User: What is the target, and where does the antibody sit on it?

Reply: It is a bacterial RidA family protein. The modelled site is mostly helical, with many charged side chains and a few hydrophobic ones. All structures and binding effects here come from prediction, not laboratory measurement.

User: The target sequence is: MKEIIDTNQAAKPGGHFSQGIKINNRVYVAGQPPVDPKTGKIPETIEEQTRIALINIKHVLEAAGAKLEDVVKINTYLTNVDDFKRYDKVYQEFFTDNLPVRTTIGCSLKGIPLEIDAIAEL

The starting antibody Fv, numbered sequentially along each chain, is: VH: EVTLKESGPALVKPTQTLTLTCTFSGFSLANELARPGWIRQPPGKALEWLANILFEDNKVYNPSLKNRLTISKDTSKNQVVLTMTNMDPVDTATYYCARLTDKGFDVWGQGTMVTVSS VL: DIQMTQSPSSLSASVGDRVTITCLASEDIYKYLAWYQQKPGKAPKLLIYAASSLQSGVPSRFSGSGSGTDYTLTISSLQPEDFATYYCQQDINLTLTFGGGTKVEIK

Computed backbone of the complex, before any changes:
């Protein structure tokens, strides 16, 4: 029933939470920082950060047998809300059809400039 | 070193469908960040963007040509294919494939000249 | 889609001249602008990206500037090998557009 998702192809949890959870036909993806899982580094630009965070989400989904096209909801957290246009430029290249619902807010994040979580329905 | 090579017919008759293939060497189209595309240039005229594959195999087309264009990639052959229907003499041009990055189109093929005439 | 208006359409200059080419976008493109050089019979070559960043291997006499809708390519001291056509191109959204080109001829 409840399946814990854990893959080396995305950022590992930095605390006491699951990277992803699958329950029946729904997948919950924990907030993904823009950390490259191979190098442990955060790239310098918001464009690169957005790409890595979304690819990390994709890899958690794939480990659960889902795809980015199955995403129905995206929440995005920016430490600088003035980065929205640059973030959105990259976001629109990942989601062109059957758009998920989305909320984007400016907020404080500990040690990371961006975080994105997702919910998918199979 | 990344290289791109276009291939296809040099001559097409009006109303026929053009199919062009671009073969990538030194870079895999299975790369999640690969964004191959096509640009054309009529003789003595400006560059005109045609189509791109973006992230997640999302496809975008020049709006003025959208109903005539299809772009696809075959990662097993490392190729990108452009199909353009209902060719007309005004479509006579050099057709380029190119790779899109955050820096723009950083690698281009040599181009292939396509003439549309009876 | 976003129209890119490039001026002048052609110019003649001498070796050593400072050359300035202008590109106007129909709306704000947030510095998502590239410049390309194309020599006769050759594919275009990327010169400048992000409005002002110099592509690797491009001589420092080339520079880009601008913001909003107004962008400029400058060649500080024209060399014989700079005889070419120059194009601007925006990619702020999903559809890409090129300017009409500027042909630079050496007197």
């Amino acid at each position: 029933m409840k399946e814990i998702i854990d893959t080396n192809q995305a950022a590992k949890p930095g605390g006491h939470f699951s990277q992803g959870i699958k329950i029946n036909n729904r997948v919950y993806v924990a907030g993904q920082p823009p950390v490259d899982p191979k190098t442990g580094k955060i790239p310098e630009t918001i464009e690169e950060q957005t790409r890595i965070a979304l690819i990390n989400i994709k890899h958690v989904l794939e480990a659960a047998g889902a795809k980015l096209e199955d995403v129905v909801k995206i929440n995005t957290y920016l430490t600088n809300v003035d980065d929205f246009k640059r973030y959105d430029k990259v976001y629109q290249e990942f989601f062109t059809d059957n758009l998920p619902v989305r909320t984007t807010i400016g907020c404080s994040l500990k040690g990371i400039p961006l975080e994105i979580d997702a919910i998918a329905e199979l | 070193e990344v290289t791109l090579k276009e291939s296809g017919p040099a001559l097409v008759k009006p109303t026929q469908t053009l199919t062009l293939t671009c073969t990538f060497s030194g870079f895999s189209l299975a790369n999640e960040l690969a964004r191959p595309g096509w640009i054309r240039q009529p003789p003595g005229k400006a560059l005109e963007w045609l189509a791109n594959i973006l992230f997640e195999d999302n496809k975008v087309y020049n709006p003025s040509l959208k109903n005539r264009l299809t772009i696809s990639k075959d990662t097993s052959k490392n190729q990108v294919v452009l199909t353009m229907t209902n060719m007309d003499p005004v479509d006579t041009a050099t057709y380029y494939c190119a790779r899109l990055t955050d820096k723009g189109f950083d690698v281009w093929g040599q181009g292939t000249m396509v003439t549309v005439s009876s | 889609d976003i129209q890119m208006t490039q001026s002048p359409s052609s110019l003649s200059a001498s070796v050593g001249d400072r050359v300035t080419i202008t590109c106007l976008a129909s709306e704000d493109i947030y510095k998502y602008l590239a410049w390309y050089q194309q020599k006769p019979g050759k594919a275009p070559k990327l010169l400048i990206y992000a409005a002002s960043s110099l592509q690797s291997g491009v001589p420092s006499r080339f520079s880009g500037s601008g913001s909003g809708t107004d962008y400029t390519l400058t060649i500080s001291s024209l060399q014989p090998e700079d005889f070419a056509t120059y194009y601007c191109q925006q990619d702020i959204n999903l559809t890409l557009t090129f300017g009409g080109g500027t042909k630079v001829e050496i007197k």

The first candidate changes heavy-chain Arg35 to Asp. This CDR-H1 arginine forms a salt bridge with target Glu93 and lies near target Lys89. Would skipping it mean missing a better binder?

Reply: No, predicted binding falls sharply, and no reliable pose emerges. Reversing the charge probably turns attraction to target Glu93 into repulsion. The starting design remains the current lead.

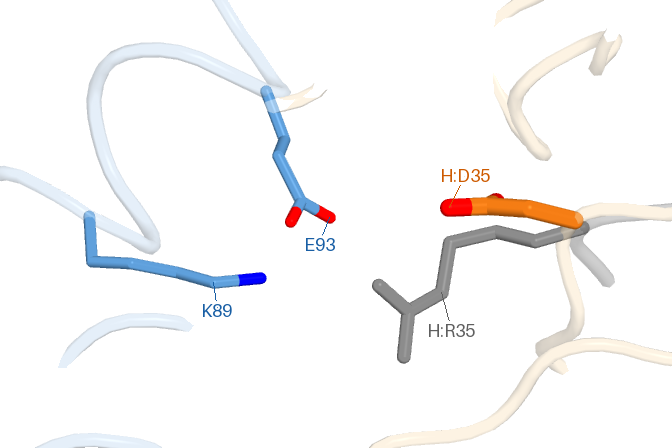
Heavy-chain Arg35 to Asp, overlaid on the earlier pose, with the old side chain gray, the new one orange, and target Lys89 and Glu93 blue. The close-ups each come from a single predicted structure, whose polar contacts are dashed; the text counts only contacts that most of the models share.

User: In CDR-L3, light-chain Ile92 makes a backbone hydrogen bond to target Gln92. Ile92 to Asp: gain, loss or wash?

Reply: A predicted wash. The aspartate forms a salt bridge with target Lys85, but the backbone bond disappears, so the two may offset each other. The substitution is not kept.

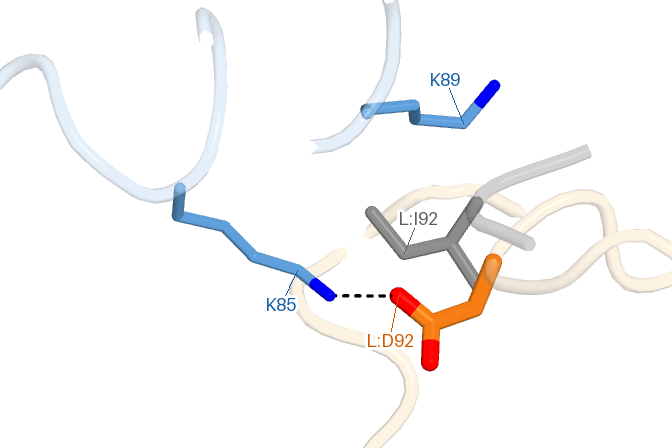
Light-chain Ile92 to Asp, with target Lys85 and Lys89.

User: Heavy-chain Asp102, in CDR-H3, forms a salt bridge with target Arg51, while light-chain Leu94 rests against target Gln92 and Glu93. Does Asp102 to Tyr plus Leu94 to Asn keep, gain or lose binding?

Reply: It is expected to lose binding, and the pose is uncertain. Giving up either the charge pair or the leucine's packing could be responsible; this candidate cannot separate them.

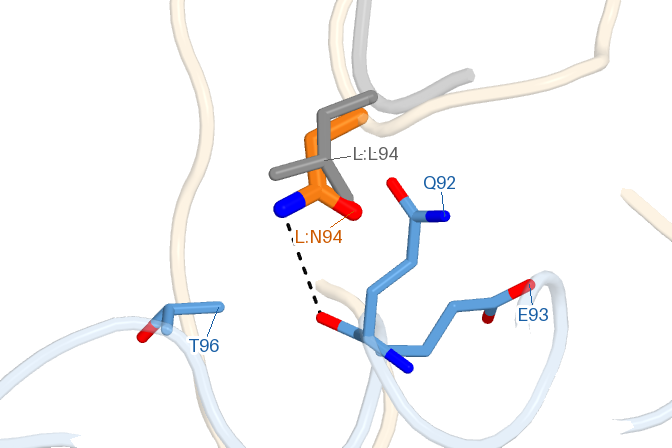
Light-chain Leu94 to Asn, with target Gln92, Glu93 and Thr96.

User: Heavy-chain Phe55, in CDR-H2, touches target Arg51, Glu93 and Phe94. Light-chain Tyr32, in CDR-L1, hydrogen-bonds to target Glu47 and lies against target Lys89. Would Phe55 to Lys with Tyr32 to Glu reinforce the interaction?

Reply: No, the prediction is that they badly undermine it, leaving no dependable pose. The lysine may repel target Arg51 and the glutamate target Glu47, though neither can be blamed alone.

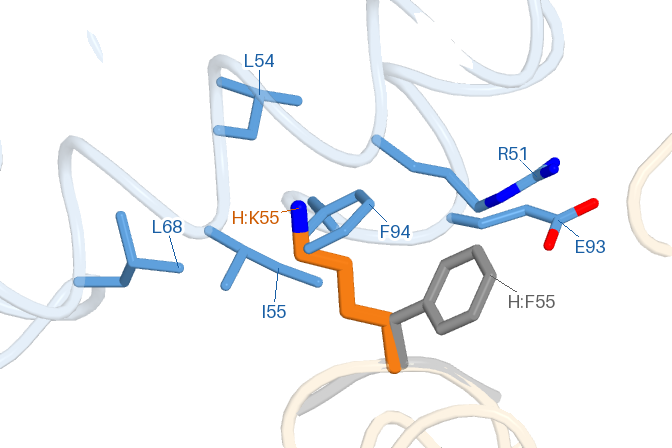
Heavy-chain Phe55 to Lys, overlaid on the earlier pose, with target residues including Arg51, Glu93 and Phe94.

User: Would heavy-chain Asp102 to Lys alone, replacing the partner of target Arg51, disrupt binding?

Reply: Yes, computed binding weakens, and the antibody cannot be placed with confidence. Both candidates that remove this aspartate do worse, which suggests its salt bridge is useful.

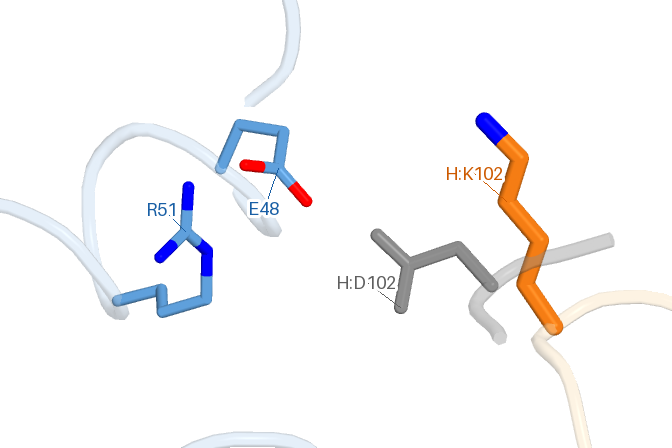
Heavy-chain Asp102 to Lys, with target Glu48 and Arg51.

User: Light-chain Tyr30, in CDR-L1, leans on target Lys85. If I leave out Tyr30 to Phe, do I miss a better binder?

Reply: No, it is predicted to bind about the same. The ring still meets target Lys85, so the hydroxyl seems dispensable. The starting design is still the current lead.

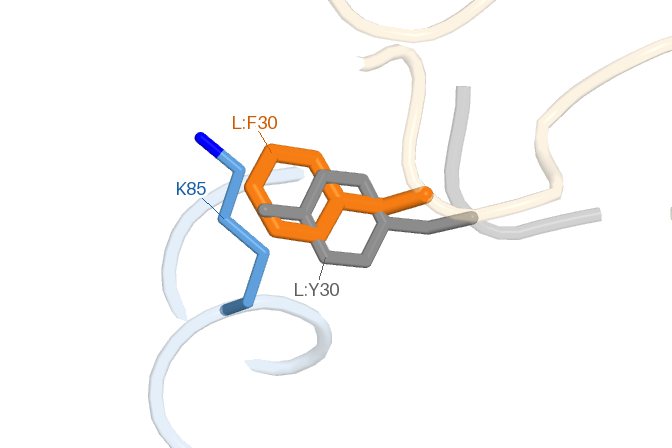
Light-chain Tyr30 to Phe, with target Lys85.

User: Heavy-chain Phe55 to Pro replaces the aromatic ring lying against target Arg51, Glu93 and Phe94. Gain, loss or wash?

Reply: A predicted gain, and this becomes the current lead. Proline touches only target Phe94, and neighbouring heavy-chain Glu56 loses its own contact with that residue. Fewer contacts do not explain an improvement. Proline may steady the loop by restricting its backbone, or its smaller size may ease the fit.

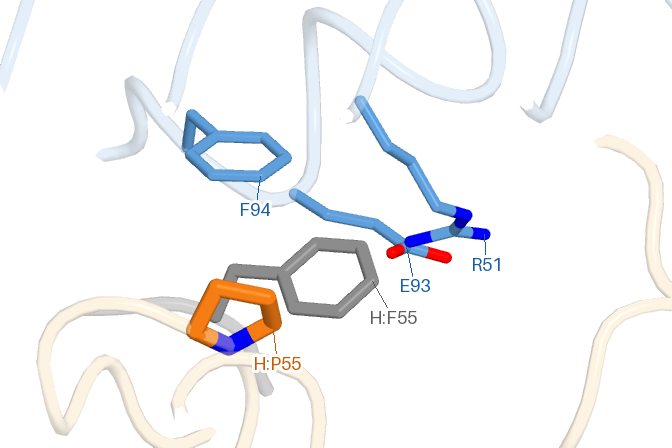
Heavy-chain Phe55 to Pro, with target Arg51, Glu93 and Phe94.

User: In the current lead, heavy-chain Leu33 sits against target Arg51 and Ile55, and heavy-chain Leu54 grazes target Glu93. What is expected of Leu33 to Tyr together with Leu54 to Asn?

Reply: A large loss of predicted binding. The tyrosine touches target Arg51 and hydrogen-bonds to it and to Glu93, which the asparagine only brushes. Meanwhile, heavy-chain Glu32 loses its contacts with target Ile55, Lys58 and His59. The pair may displace CDR-H1, so that the new bonds come at the expense of more useful ones.

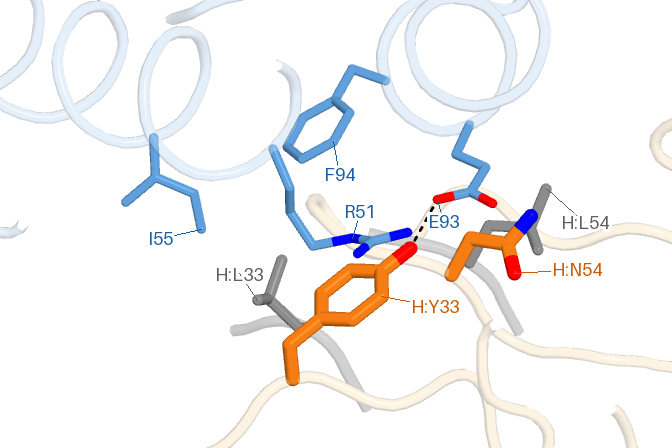
Heavy-chain Leu33 to Tyr and Leu54 to Asn, with target Arg51, Ile55, Glu93 and Phe94.

User: Heavy-chain Glu56 lies against target Lys58 and Leu68, forming a salt bridge with the lysine. Is Glu56 to Gln likely to reinforce the interaction?

Reply: No, modelled binding stays about level, and the current lead is unchanged. Glutamine touches both residues and hydrogen-bonds to target Lys58, so a negative charge appears unnecessary here.

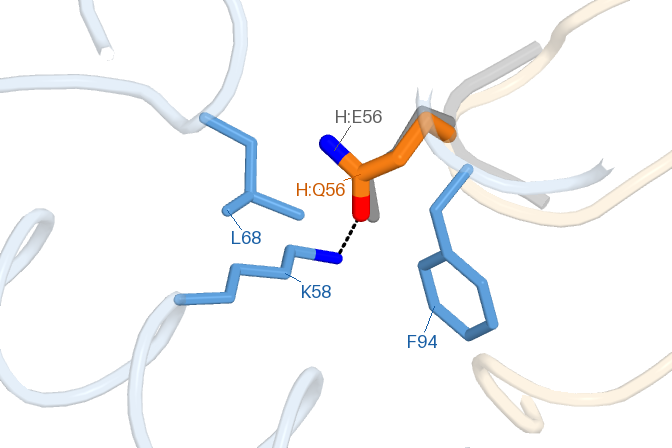
Heavy-chain Glu56 to Gln, with target Lys58, Leu68 and Phe94.

User: Light-chain Ile92 now makes only glancing contact with target Lys89. Would Ile92 to Ala disrupt binding?

Reply: No, it enhances predicted binding and joins heavy-chain Pro55 in the current lead. Alanine also just skims target Lys89. Elsewhere, heavy-chain Glu32 gains packing against target Lys58, and heavy-chain Arg35 is no longer near the like charge of target Lys89. Aspartate gives that same separation without benefit, so a better guess is that trimming the side chain lets the interface settle.

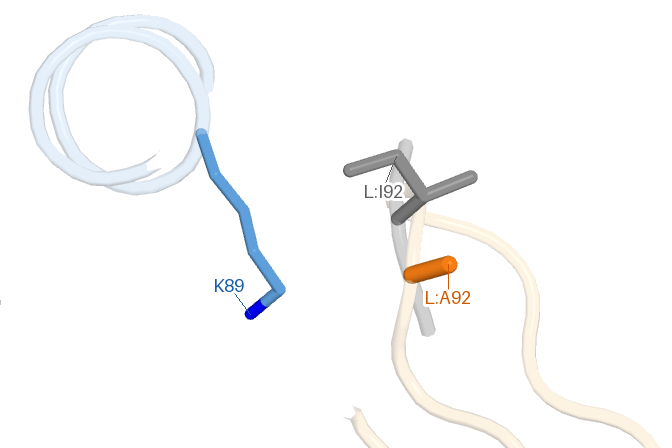
Light-chain Ile92 to Ala, with target Lys89.

User: Heavy-chain Glu32 touches target Ile55, pairs with Lys58 and hydrogen-bonds to His59, close to the target's Glu62. Heavy-chain Arg35 lies against target Arg51 and pairs with Glu93. Would omitting Glu32 to Asp plus Arg35 to Phe cost me a better binder?

Reply: No, computed binding declines. The antibody adopts a different pose in which neither new residue holds a consistent contact. Aspartate may be too short and phenylalanine cannot form a salt bridge, but their separate effects are unknown.

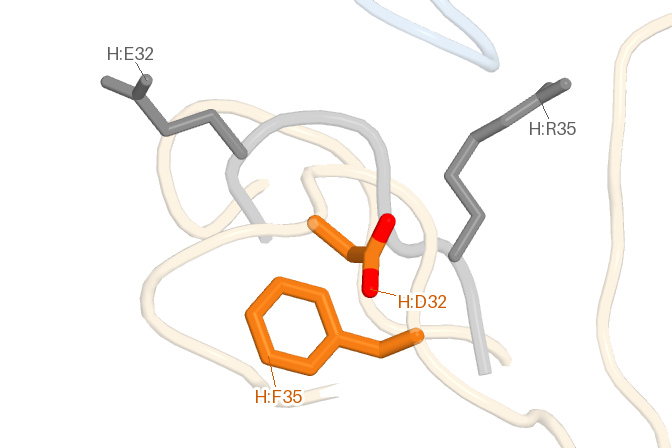
Heavy-chain Glu32 to Asp and Arg35 to Phe, with the earlier antibody overlaid on the new pose.

User: Heavy-chain Arg35 to Glu changes only the partner of target Glu93. Gain, loss or wash?

Reply: A large predicted loss, with no trustworthy pose. Like aspartate, the longer acid would probably face the negative charge of target Glu93.

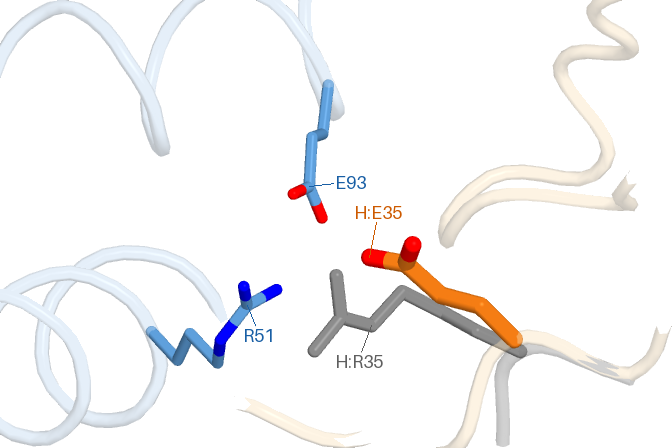
Heavy-chain Arg35 to Glu, overlaid on the earlier pose, with target Arg51 and Glu93.

User: Heavy-chain Glu56 pairs with target Lys58 and touches Leu68, while light-chain Tyr30 rests on target Lys85. Does Glu56 to Ile with Tyr30 to Trp keep, gain or lose binding?

Reply: It is expected to gain, and both substitutions enter the current lead. Isoleucine nestles against target Lys58 and Phe94, and tryptophan keeps the contact with target Lys85. The salt bridge goes, as do some packing by heavy-chain Glu32 and a hydrogen bond from heavy-chain Asn58 to target Thr96. Added hydrophobic contact may outweigh these losses, though neither substitution can take the credit alone.

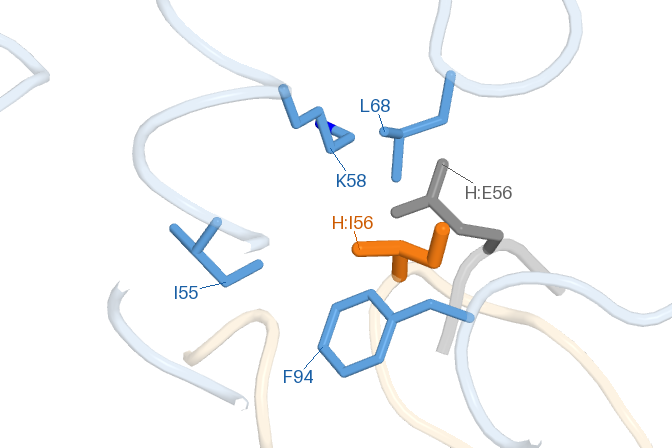
Heavy-chain Glu56 to Ile, with target Ile55, Lys58, Leu68 and Phe94.

User: Heavy-chain Arg35 still pairs with target Glu93, near the target's positive Arg51 and Lys89. Would Arg35 to Thr reinforce the interaction?

Reply: No, it is predicted to weaken it greatly. Threonine makes no lasting contact with the target. Since a neutral residue fares badly too, the missing salt bridge probably matters even without charge repulsion.

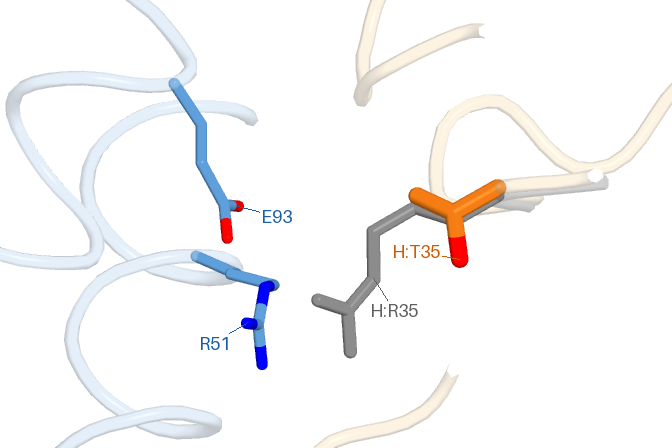
Heavy-chain Arg35 to Thr, with target Arg51 and Glu93.

User: Heavy-chain Pro55 now touches target Glu93 and Phe94. Would Pro55 to Phe disrupt binding?

Reply: Yes, modelled binding drops steeply. Phenylalanine keeps both contacts and adds target Arg51, but light-chain Tyr32 loses its hydrogen bond to target Glu47. Extra bulk or a looser loop may shift the antibody, consistent with the earlier comparison of these two residues.

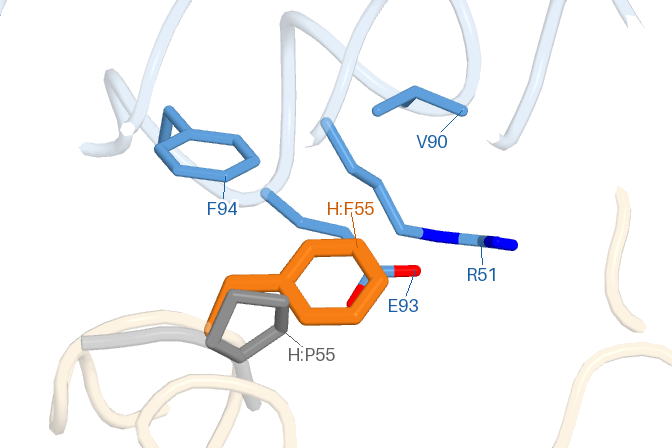
Heavy-chain Pro55 to Phe, with target Arg51, Val90, Glu93 and Phe94.

User: Which candidate ranks best overall?

Reply: The one combining heavy-chain Phe55 to Pro and Glu56 to Ile with light-chain Tyr30 to Trp and Ile92 to Ala. Its predicted binding is far better than the starting design's, and its interface is modelled with confidence.

Its sequence is: VH: EVTLKESGPALVKPTQTLTLTCTFSGFSLANELARPGWIRQPPGKALEWLANILPIDNKVYNPSLKNRLTISKDTSKNQVVLTMTNMDPVDTATYYCARLTDKGFDVWGQGTMVTVSS VL: DIQMTQSPSSLSASVGDRVTITCLASEDIWKYLAWYQQKPGKAPKLLIYAASSLQSGVPSRFSGSGSGTDYTLTISSLQPEDFATYYCQQDANLTLTFGGGTKVEIK

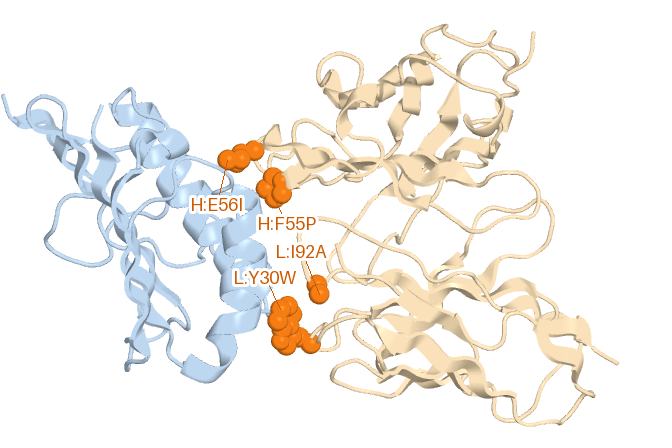
The final complex, with the target pale blue, the antibody pale orange, and side chains that differ from the start as orange spheres.

User: What does this target want from a binder?

Reply: The predictions favor matched charges on the heavy chain: above all Arg35 facing target Glu93, then Asp102 facing target Arg51. Heavy-chain Glu32, reaching target Lys58 and His59, also looks worth keeping, as do heavy-chain Leu33 and light-chain Tyr32 and Leu94, although that evidence comes only from paired substitutions.

Around these, they favor proline at heavy-chain 55 beside target Phe94, a small alanine at light-chain 92, and the combination of isoleucine at heavy-chain 56 with tryptophan at light-chain 30. They disfavor replacing heavy-chain Arg35 or Asp102, putting phenylalanine at heavy-chain 55, and adding hydrogen bonds at the cost of existing CDR-H1 contacts.